# Engineering a nanobody against a DUF2007 domain

The starting design is a 113-residue nanobody that lies across a strand and a helix of its target, a DUF2007 domain-containing protein from a Rikenellaceae bacterium. All structures and binding effects described here are computed, not measured.

Target: MKDTKMDSTSLIALARFDRAEQLAVARSILDNANIDSVVRNEYTATILPLGDNFAAELMVREEDAARASRLLRDFIKGI

Starting nanobody: QVQLVESGGGLVQPGRSLRLSCAASGYSSRFAYMAWYRQAPGKQRELVASIDINGITDYADSVKGRFTISRDNGKNTVYLQMNSLKPEDTAVYYCNVRASSYWGQGTQVTVSS

The two are predicted to dock like this:
Amino acid sequence: MKDTKMDSTSLIALARFDRAEQLAVARSILDNANIDSVVRNEYTATILPLGDNFAAELMVREEDAARASRLLRDFIKGI
Amino acid sequence: QVQLVESGGGLVQPGRSLRLSCAASGYSSRFAYMAWYRQAPGKQRELVASIDINGITDYADSVKGRFTISRDNGKNTVYLQMNSLKPEDTAVYYCNVRASSYWGQGTQVTVSS
């Protein structure tokens, strides 16, 4: 019988990246492991003129969170 | 947007204990990584301890064996049990969830001999 709540759309927030190249590496690691990810951008209401307005939250489905966390742990530590 | 509220700081004598708490709210998702940082006057903020969704922890060398990070798996709440406190532990302590750019006000810990 099919579960009525097989996969919630619950997302687990893995990490924030302040640089696009860091996000790209993290997503590549997950892609190579066939883990779907989504990105949400965060911005303050006021952005300083320093050009650091990139802030991306990387998120995965709850069912993938344990594996995604293991895969990204060393990368997140090194940045 | 996420809000972080730290509590549990205070003034204590060396060798005593404190337990810090942090609640993250304003965000519907759980966080895979939660951490405690500290910042002493004139110094950069440093990582003290972290815990991931699998329960794997990391500690700064200066606090290993004395501090224990833990989390409530059903909530975005993280704790730091600080035993055998030293004057060198004096700092403002912050929690952070690594998935957010926001920081709370922190909680002051002062260890005075």
């Amino acid at each position: 019988m099919k579960d009525t709540k097989m996969d919630s759309t619950s997302l687990i927030a893995l990490a924030r990246f302040d640089r696009a190249e860091q996000l790209a590496v993290a997503r590549s690691i997950l892609d190579n492991a066939n883990i779907d990810s989504v990105v949400r951008n965060e911005y303050t209401a006021t952005i300083l003129p320093l050009g650091d307005n990139f802030a991306a939250e990387l998120m995965v489905r709850e069912e993938d969170a344990a594996r995604a966390s293991r895969l990204l742990r060393d990368f997140i530590k090194g940045i | 947007q996420v809000q972080l509220v730290e509590s549990g700081g205070g003034l204590v004598q060396p060798g005593r204990s404190l337990r810090l708490s942090c609640a993250a709210s304003g965000y519907s998702s759980r966080f895979a990584y939660m951490a405690w940082y500290r910042q002493a006057p004139g110094k950069q903020r440093e990582l003290v301890a972290s815990i991931d969704i699998n329960g794997i922890t990391d500690y700064a060398d200066s606090v290993k064996g004395r501090f224990t990070i833990s989390r409530d798996n059903g909530k975005n709440t993280v704790y730091l049990q600080m035993n055998s406190l030293k004057p060198e532990d004096t700092a403002v302590y912050y929690c952070n969830v690594r998935a957010s750019s926001y920081w709370g006000q922190g909680t002051q810990v002062t260890v005075s001999s």

Numbering is sequential along each chain rather than by an antibody scheme. Nanobody R30 and A32 in CDR1, and R98 in CDR3, form backbone hydrogen bonds with the target strand at A13 and R16. CDR1's Y33 and the CDR2 loop rest on the helix spanning target A65 to K77. Nanobody R30, D52 and D58 form salt bridges with target E62, R73 and K77, respectively.

Each variant is compared with the parent sequence, the best design so far. Mutations are always in the nanobody.

## A99P

A99P is predicted to bind worse. In CDR3, A99 packs against target A13 and A15, but with proline the complex has no reliable pose. Proline restricts the backbone, which may not suit the loop in this sequence. The mutation is set aside.

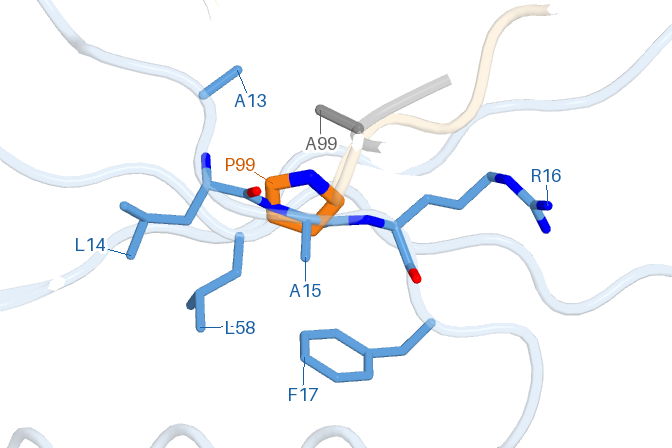
A99P, overlaid on the parent's pose near target A13, A15 and R16, with the old side chain gray, the new one orange and target residues blue. Only one of the repeated predictions is pictured each time, with dashes for its possible hydrogen bonds; the text counts only contacts that most of the models share.

## F31Y + Y33F + S101M

Computed binding goes up with F31Y + Y33F + S101M. Positions 31 and 101 still touch target A13 and R16, respectively. Position 33 loses its hydrogen bond to the backbone of target S69, keeps its packing on L14, S69 and I76, and adds R73. A purely nonpolar ring may suit this surface, although no mutation is tested separately. All three enter the parent sequence.

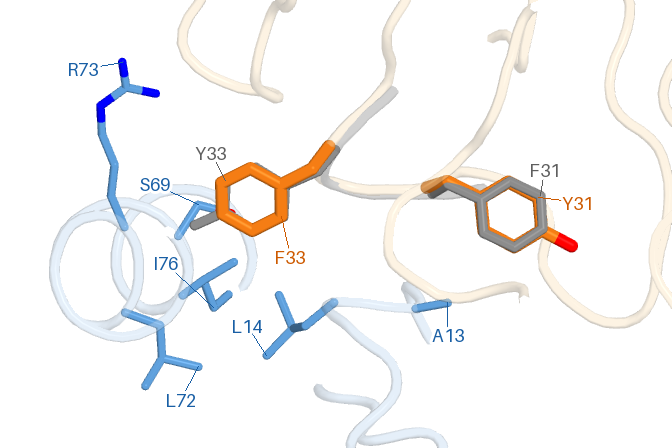
Y33F and F31Y beside target A13, L14, S69, R73 and I76.

## Y27Q + D58E + S100T

Y27Q + D58E + S100T leaves predicted affinity about the same. Q27 gives up tyrosine's packing on target R40 and E57 and its hydrogen bond to E57. E58 bridges only to target K77, whereas D58 also reaches R73. Position 100 still just brushes target R16. The lost contacts appear dispensable, and the parent stays.

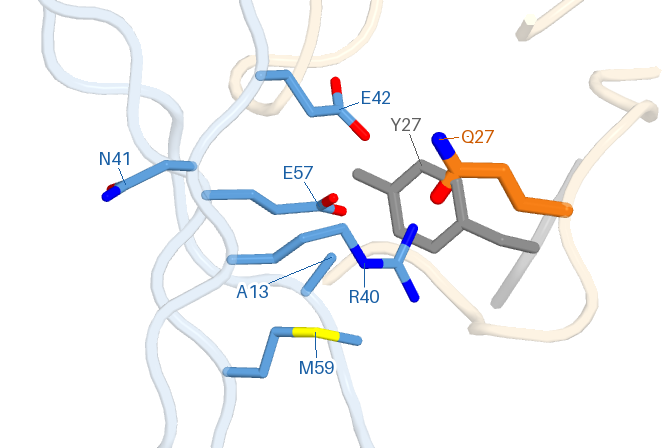
Y27Q near target R40, E42 and E57.

## S29Y + A99P

Predicted affinity increases with S29Y + A99P, and the pose shifts. S29 in CDR1 hardly reaches the target, but Y29 packs on its S8, L11, R40 and M59. P99 moves from target A13 and A15 to the hydrophobic F17 and I79. Nanobody V97 also gains target A15 and R16, and F33 gains L72.

Both mutations are carried forward. Since A99P alone lowered computed binding earlier, its effect probably depends on Y29 or the previously adopted mutations.

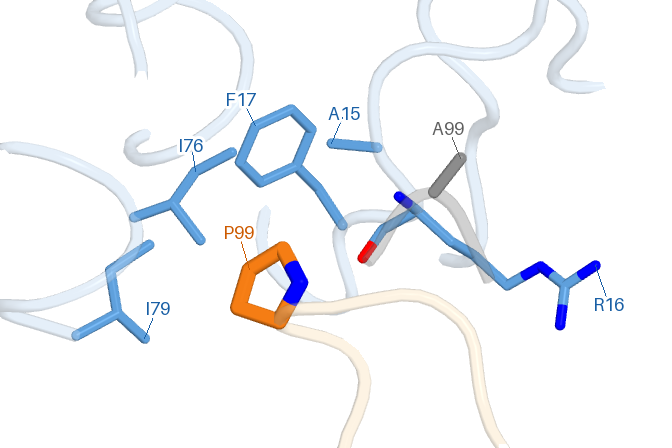
A99P near target F17 and I79, with the parent overlaid on the variant's pose.

## Y29R + R30T

Y29R + R30T is expected to reduce affinity greatly, and no dependable pose emerges. It removes both the new aromatic ring and the arginine that pairs with target E62, a charge that threonine cannot replace. Either loss could be responsible, and neither mutation is kept.

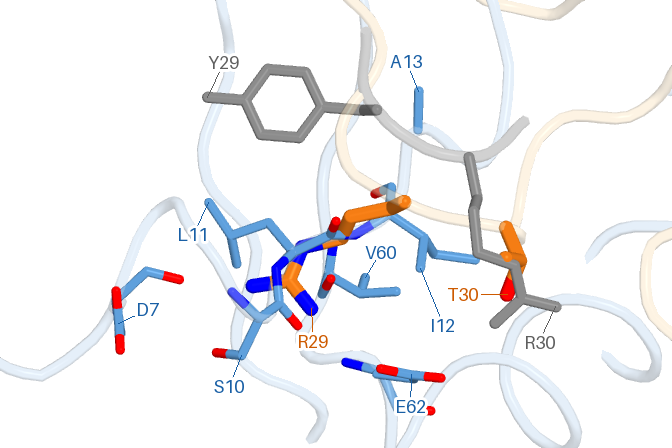
Y29R and R30T, overlaid on the parent's pose near target L11, I12, A13 and E62.

## R30I + Y31F + D52T

Computed binding goes down sharply with R30I + Y31F + D52T, again leaving the pose uncertain. Phenylalanine was accommodated at 31 in the starting design, so the likelier cause is losing the charges that pair with target E62 and R73. The parent is retained.

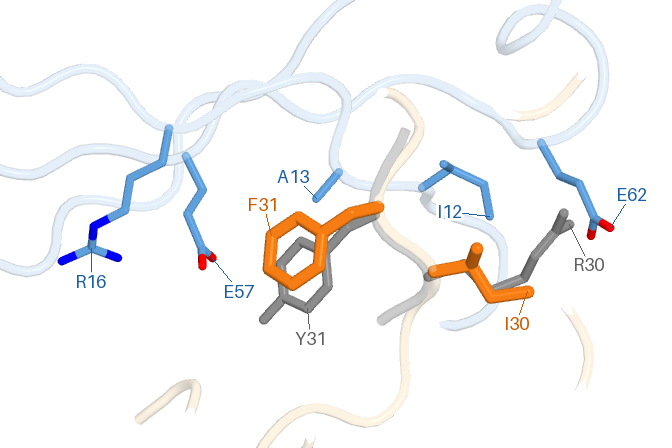
R30I and Y31F near target I12, A13, E57 and E62.

## F33E + D58W + P99Y

F33E + D58W + P99Y is predicted to bind far worse and is discarded. No reliable pose is found, but each change has a plausible cost. Glutamate brings charge to a site beside target L72 and I76, tryptophan cannot form salt bridges with R73 and K77, and tyrosine may crowd F17 and I79.

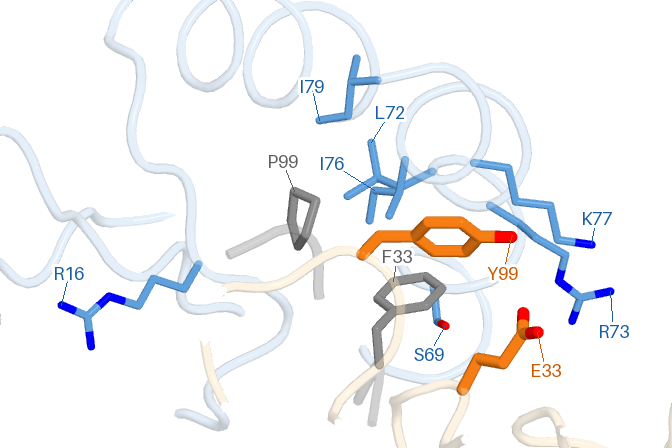
P99Y and F33E near target R16, L72, R73, I76 and I79.

## P99L

Predicted affinity decreases steeply with P99L. Leucine still touches target F17 and I79 and adds R16, yet nanobody V97 loses target A15 and R16, and F33 loses L72. The longer side chain may push neighboring residues off the surface. Proline stays.

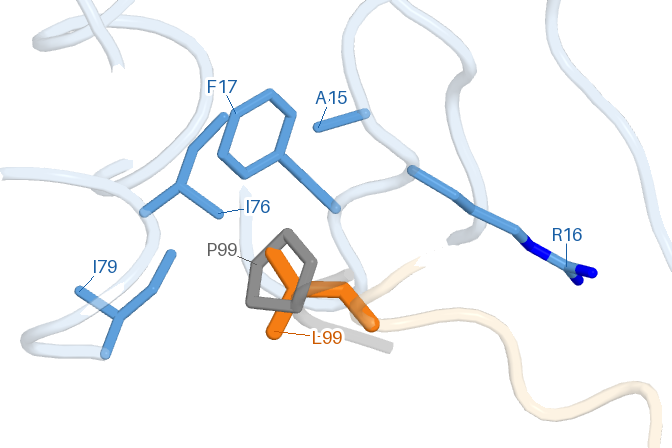
P99L beside target R16, F17 and I79.

## I53G

I53G is expected to enhance affinity. In CDR2, packing on target A65 gives way to a backbone hydrogen bond with S69, suggesting that removing the side chain lets the loop approach the helix.

CDR1 also rearranges. Nanobody S28 takes over the backbone bond to target A13 from R30, and Y27 packs on target R40 and M59, while Y29 leaves M59 and R30 leaves I12. This variant becomes the parent sequence.

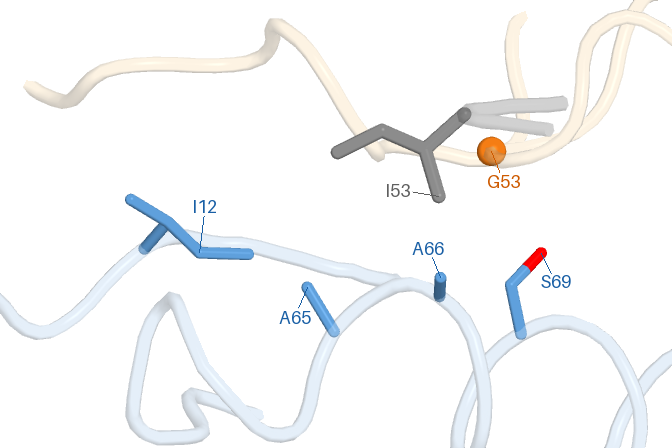
I53G beside target A65, A66 and S69.

## P99V + Y102S

Computed binding is essentially unchanged by P99V + Y102S. V99 keeps target F17 and I79, loses I76 and forms a backbone bond with R16, while nanobody S100 loses its bond to target D18. Position 102 is marginal to the interface with either residue. Compact valine seems to fit where leucine did not, but neither mutation is adopted.

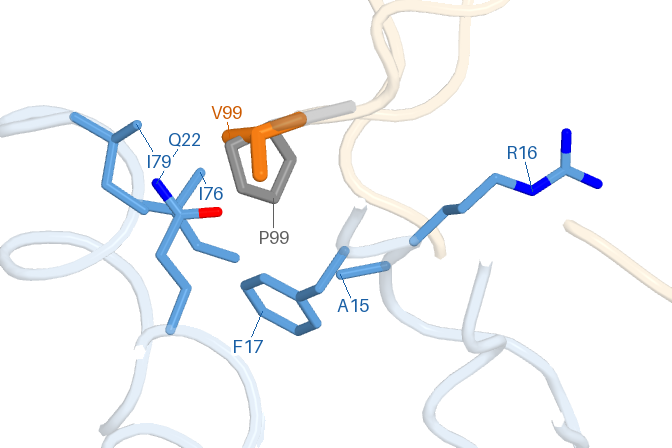
P99V near target R16, F17, I76 and I79.

## D52L

With D52L, computed binding goes down. Leucine packs against target R73 but cannot pair with its charge. Nanobody D58 also loses its bridge to R73, and N54 loses contact with target A66. The aspartate appears to hold CDR2 against the helix, and it stays.

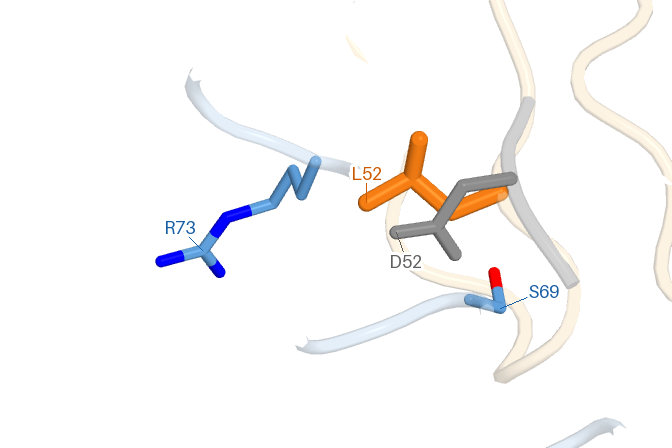
D52L beside target S69 and R73.

## A32V + N54M + S100R

A32V + N54M + S100R is predicted to bind much worse, with no trustworthy pose. Valine adds bulk against target L14, methionine cannot reproduce asparagine's hydrogen bond to the A66 backbone, and arginine places positive charge near R16. Any of these might contribute, and none is kept.

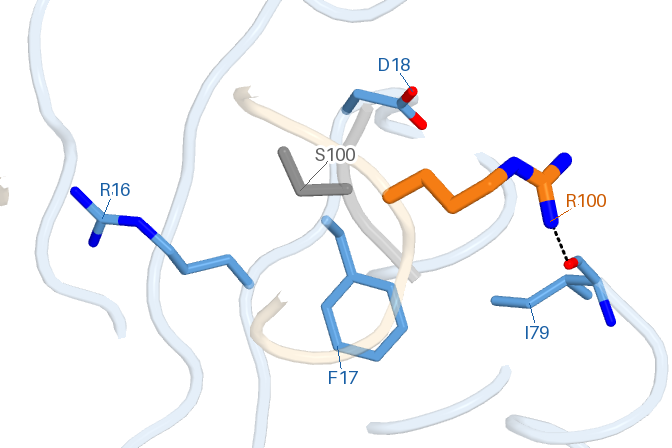
S100R near target R16, F17 and D18.

## Y27S + S100L

Predicted affinity holds steady with Y27S + S100L. S27 trades packing on target R40, E57 and M59 for a hydrogen bond to E57. L100 keeps the backbone bond to target R16 and packs on D18 instead of hydrogen bonding to it. New contacts from nanobody V2, G26 and Y29 may compensate. The parent is unchanged.

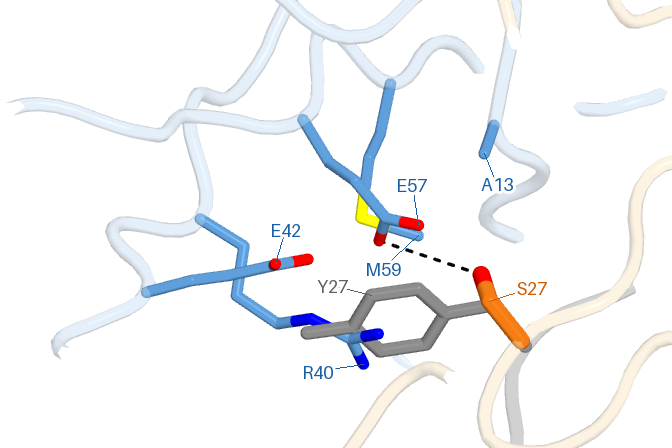
Y27S near target R40, E57 and M59.

## M101S

The reversion M101S is predicted to bind about as well as the parent. Both residues bond to target D18 through their backbone, so the side chain probably matters little here, although nanobody D58 loses its bridge to target R73. M101 remains.

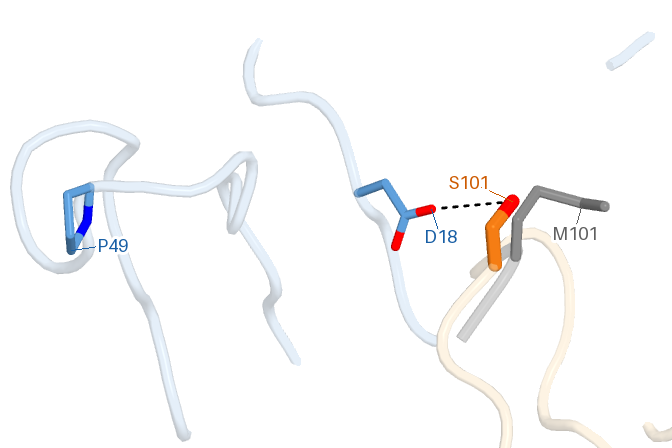
M101S near target D18 and P49.

## S28A + R98K

Predicted affinity decreases with S28A + R98K. Both positions keep their contacts, 28 with target I12 and A13, and 98 with R16 and I76, so these do not explain the result. Elsewhere, nanobody F33 exchanges target S69 and L72 for K77, and Y31 loses A66, hinting at poorer seating on the helix. The pair is dropped.

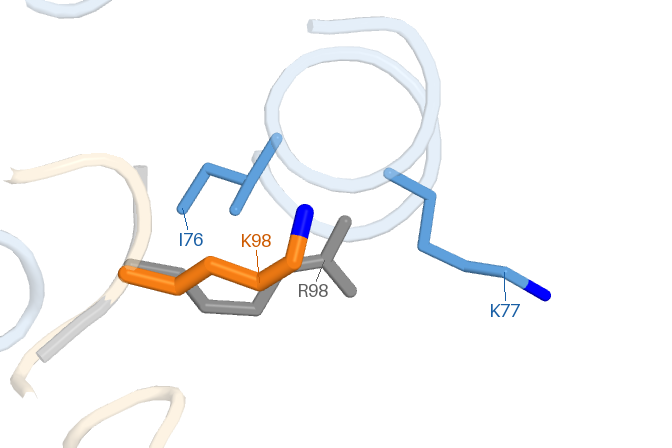
R98K near target I76 and K77.

## S28Y + F33L + V97E

S28Y + F33L + V97E is expected to reduce affinity severely. Y28 makes no stable contact, forfeiting the backbone bond to target A13. L33 touches only target I76 and K77, losing L14, S69, L72 and R73. E97 leaves target A15 and only grazes R16, despite their opposite charges. The damage cannot be assigned to one mutation, and the parent stands.

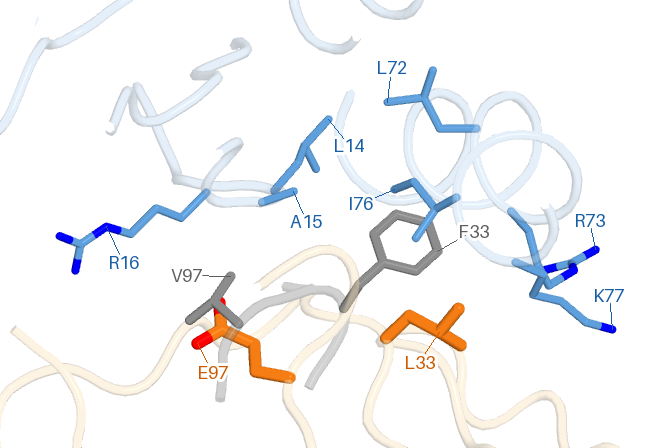
F33L and V97E near target L14, A15, R16, L72 and I76.

## Y31V

Computed binding goes down drastically with Y31V, and the pose shifts. In the current parent, Y31 spans target I12 on the strand and A65 and A66 on the helix, whereas valine only skims L14. Nanobody S28 and A32 also lose strand contacts, and new contacts elsewhere do not make up the loss. Valine is probably too short to fill this space, so tyrosine stays.

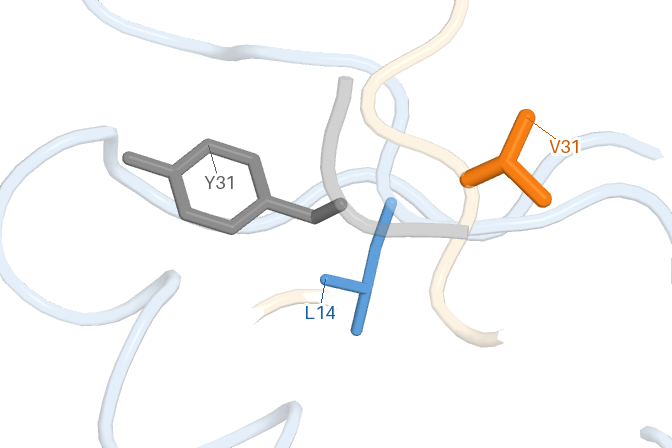
Y31V near target L14, with the parent overlaid on the variant's pose.

## The resulting design

The best design carries S29Y + F31Y + Y33F + I53G + A99P + S101M. It is predicted to bind far better than the starting nanobody, with a confidently modelled interface.

Final nanobody: QVQLVESGGGLVQPGRSLRLSCAASGYSYRYAFMAWYRQAPGKQRELVASIDGNGITDYADSVKGRFTISRDNGKNTVYLQMNSLKPEDTAVYYCNVRPSMYWGQGTQVTVSS

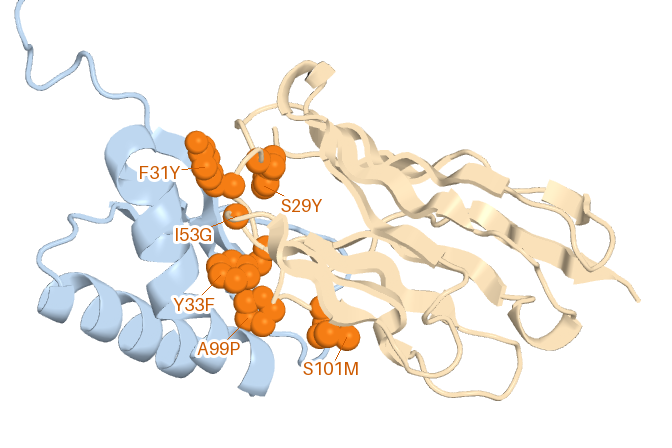
The final complex, with the target pale blue, the nanobody pale orange and side chains that differ from the start as orange spheres.

## What the predictions favor

The target favors backbone pairing along its A13 to R16 strand, supported by aromatic packing. Tyrosine at nanobody position 31 links target I12 to A65 and A66, and phenylalanine at 33 covers S69, L72, R73 and I76. Glycine at 53 suits the approach to the helix. Position 99 favors a compact residue against target F17 and I79: valine appears tolerated, and proline helps only as part of a combination that includes Y29.

Charge pairing is best preserved between nanobody D52 and target R73, and probably between nanobody R30 and target E62, though R30 never changes alone. Nanobody positions 27, 101 and 102 appear permissive, as does 100 for threonine or leucine.

The predictions argue against shrinking Y31, placing a long side chain at 99, or replacing D52 with a hydrophobic residue. With less certainty, they also discourage a nonaromatic residue at 33 and added bulk at 28 or 32, where the nanobody lies against the target strand.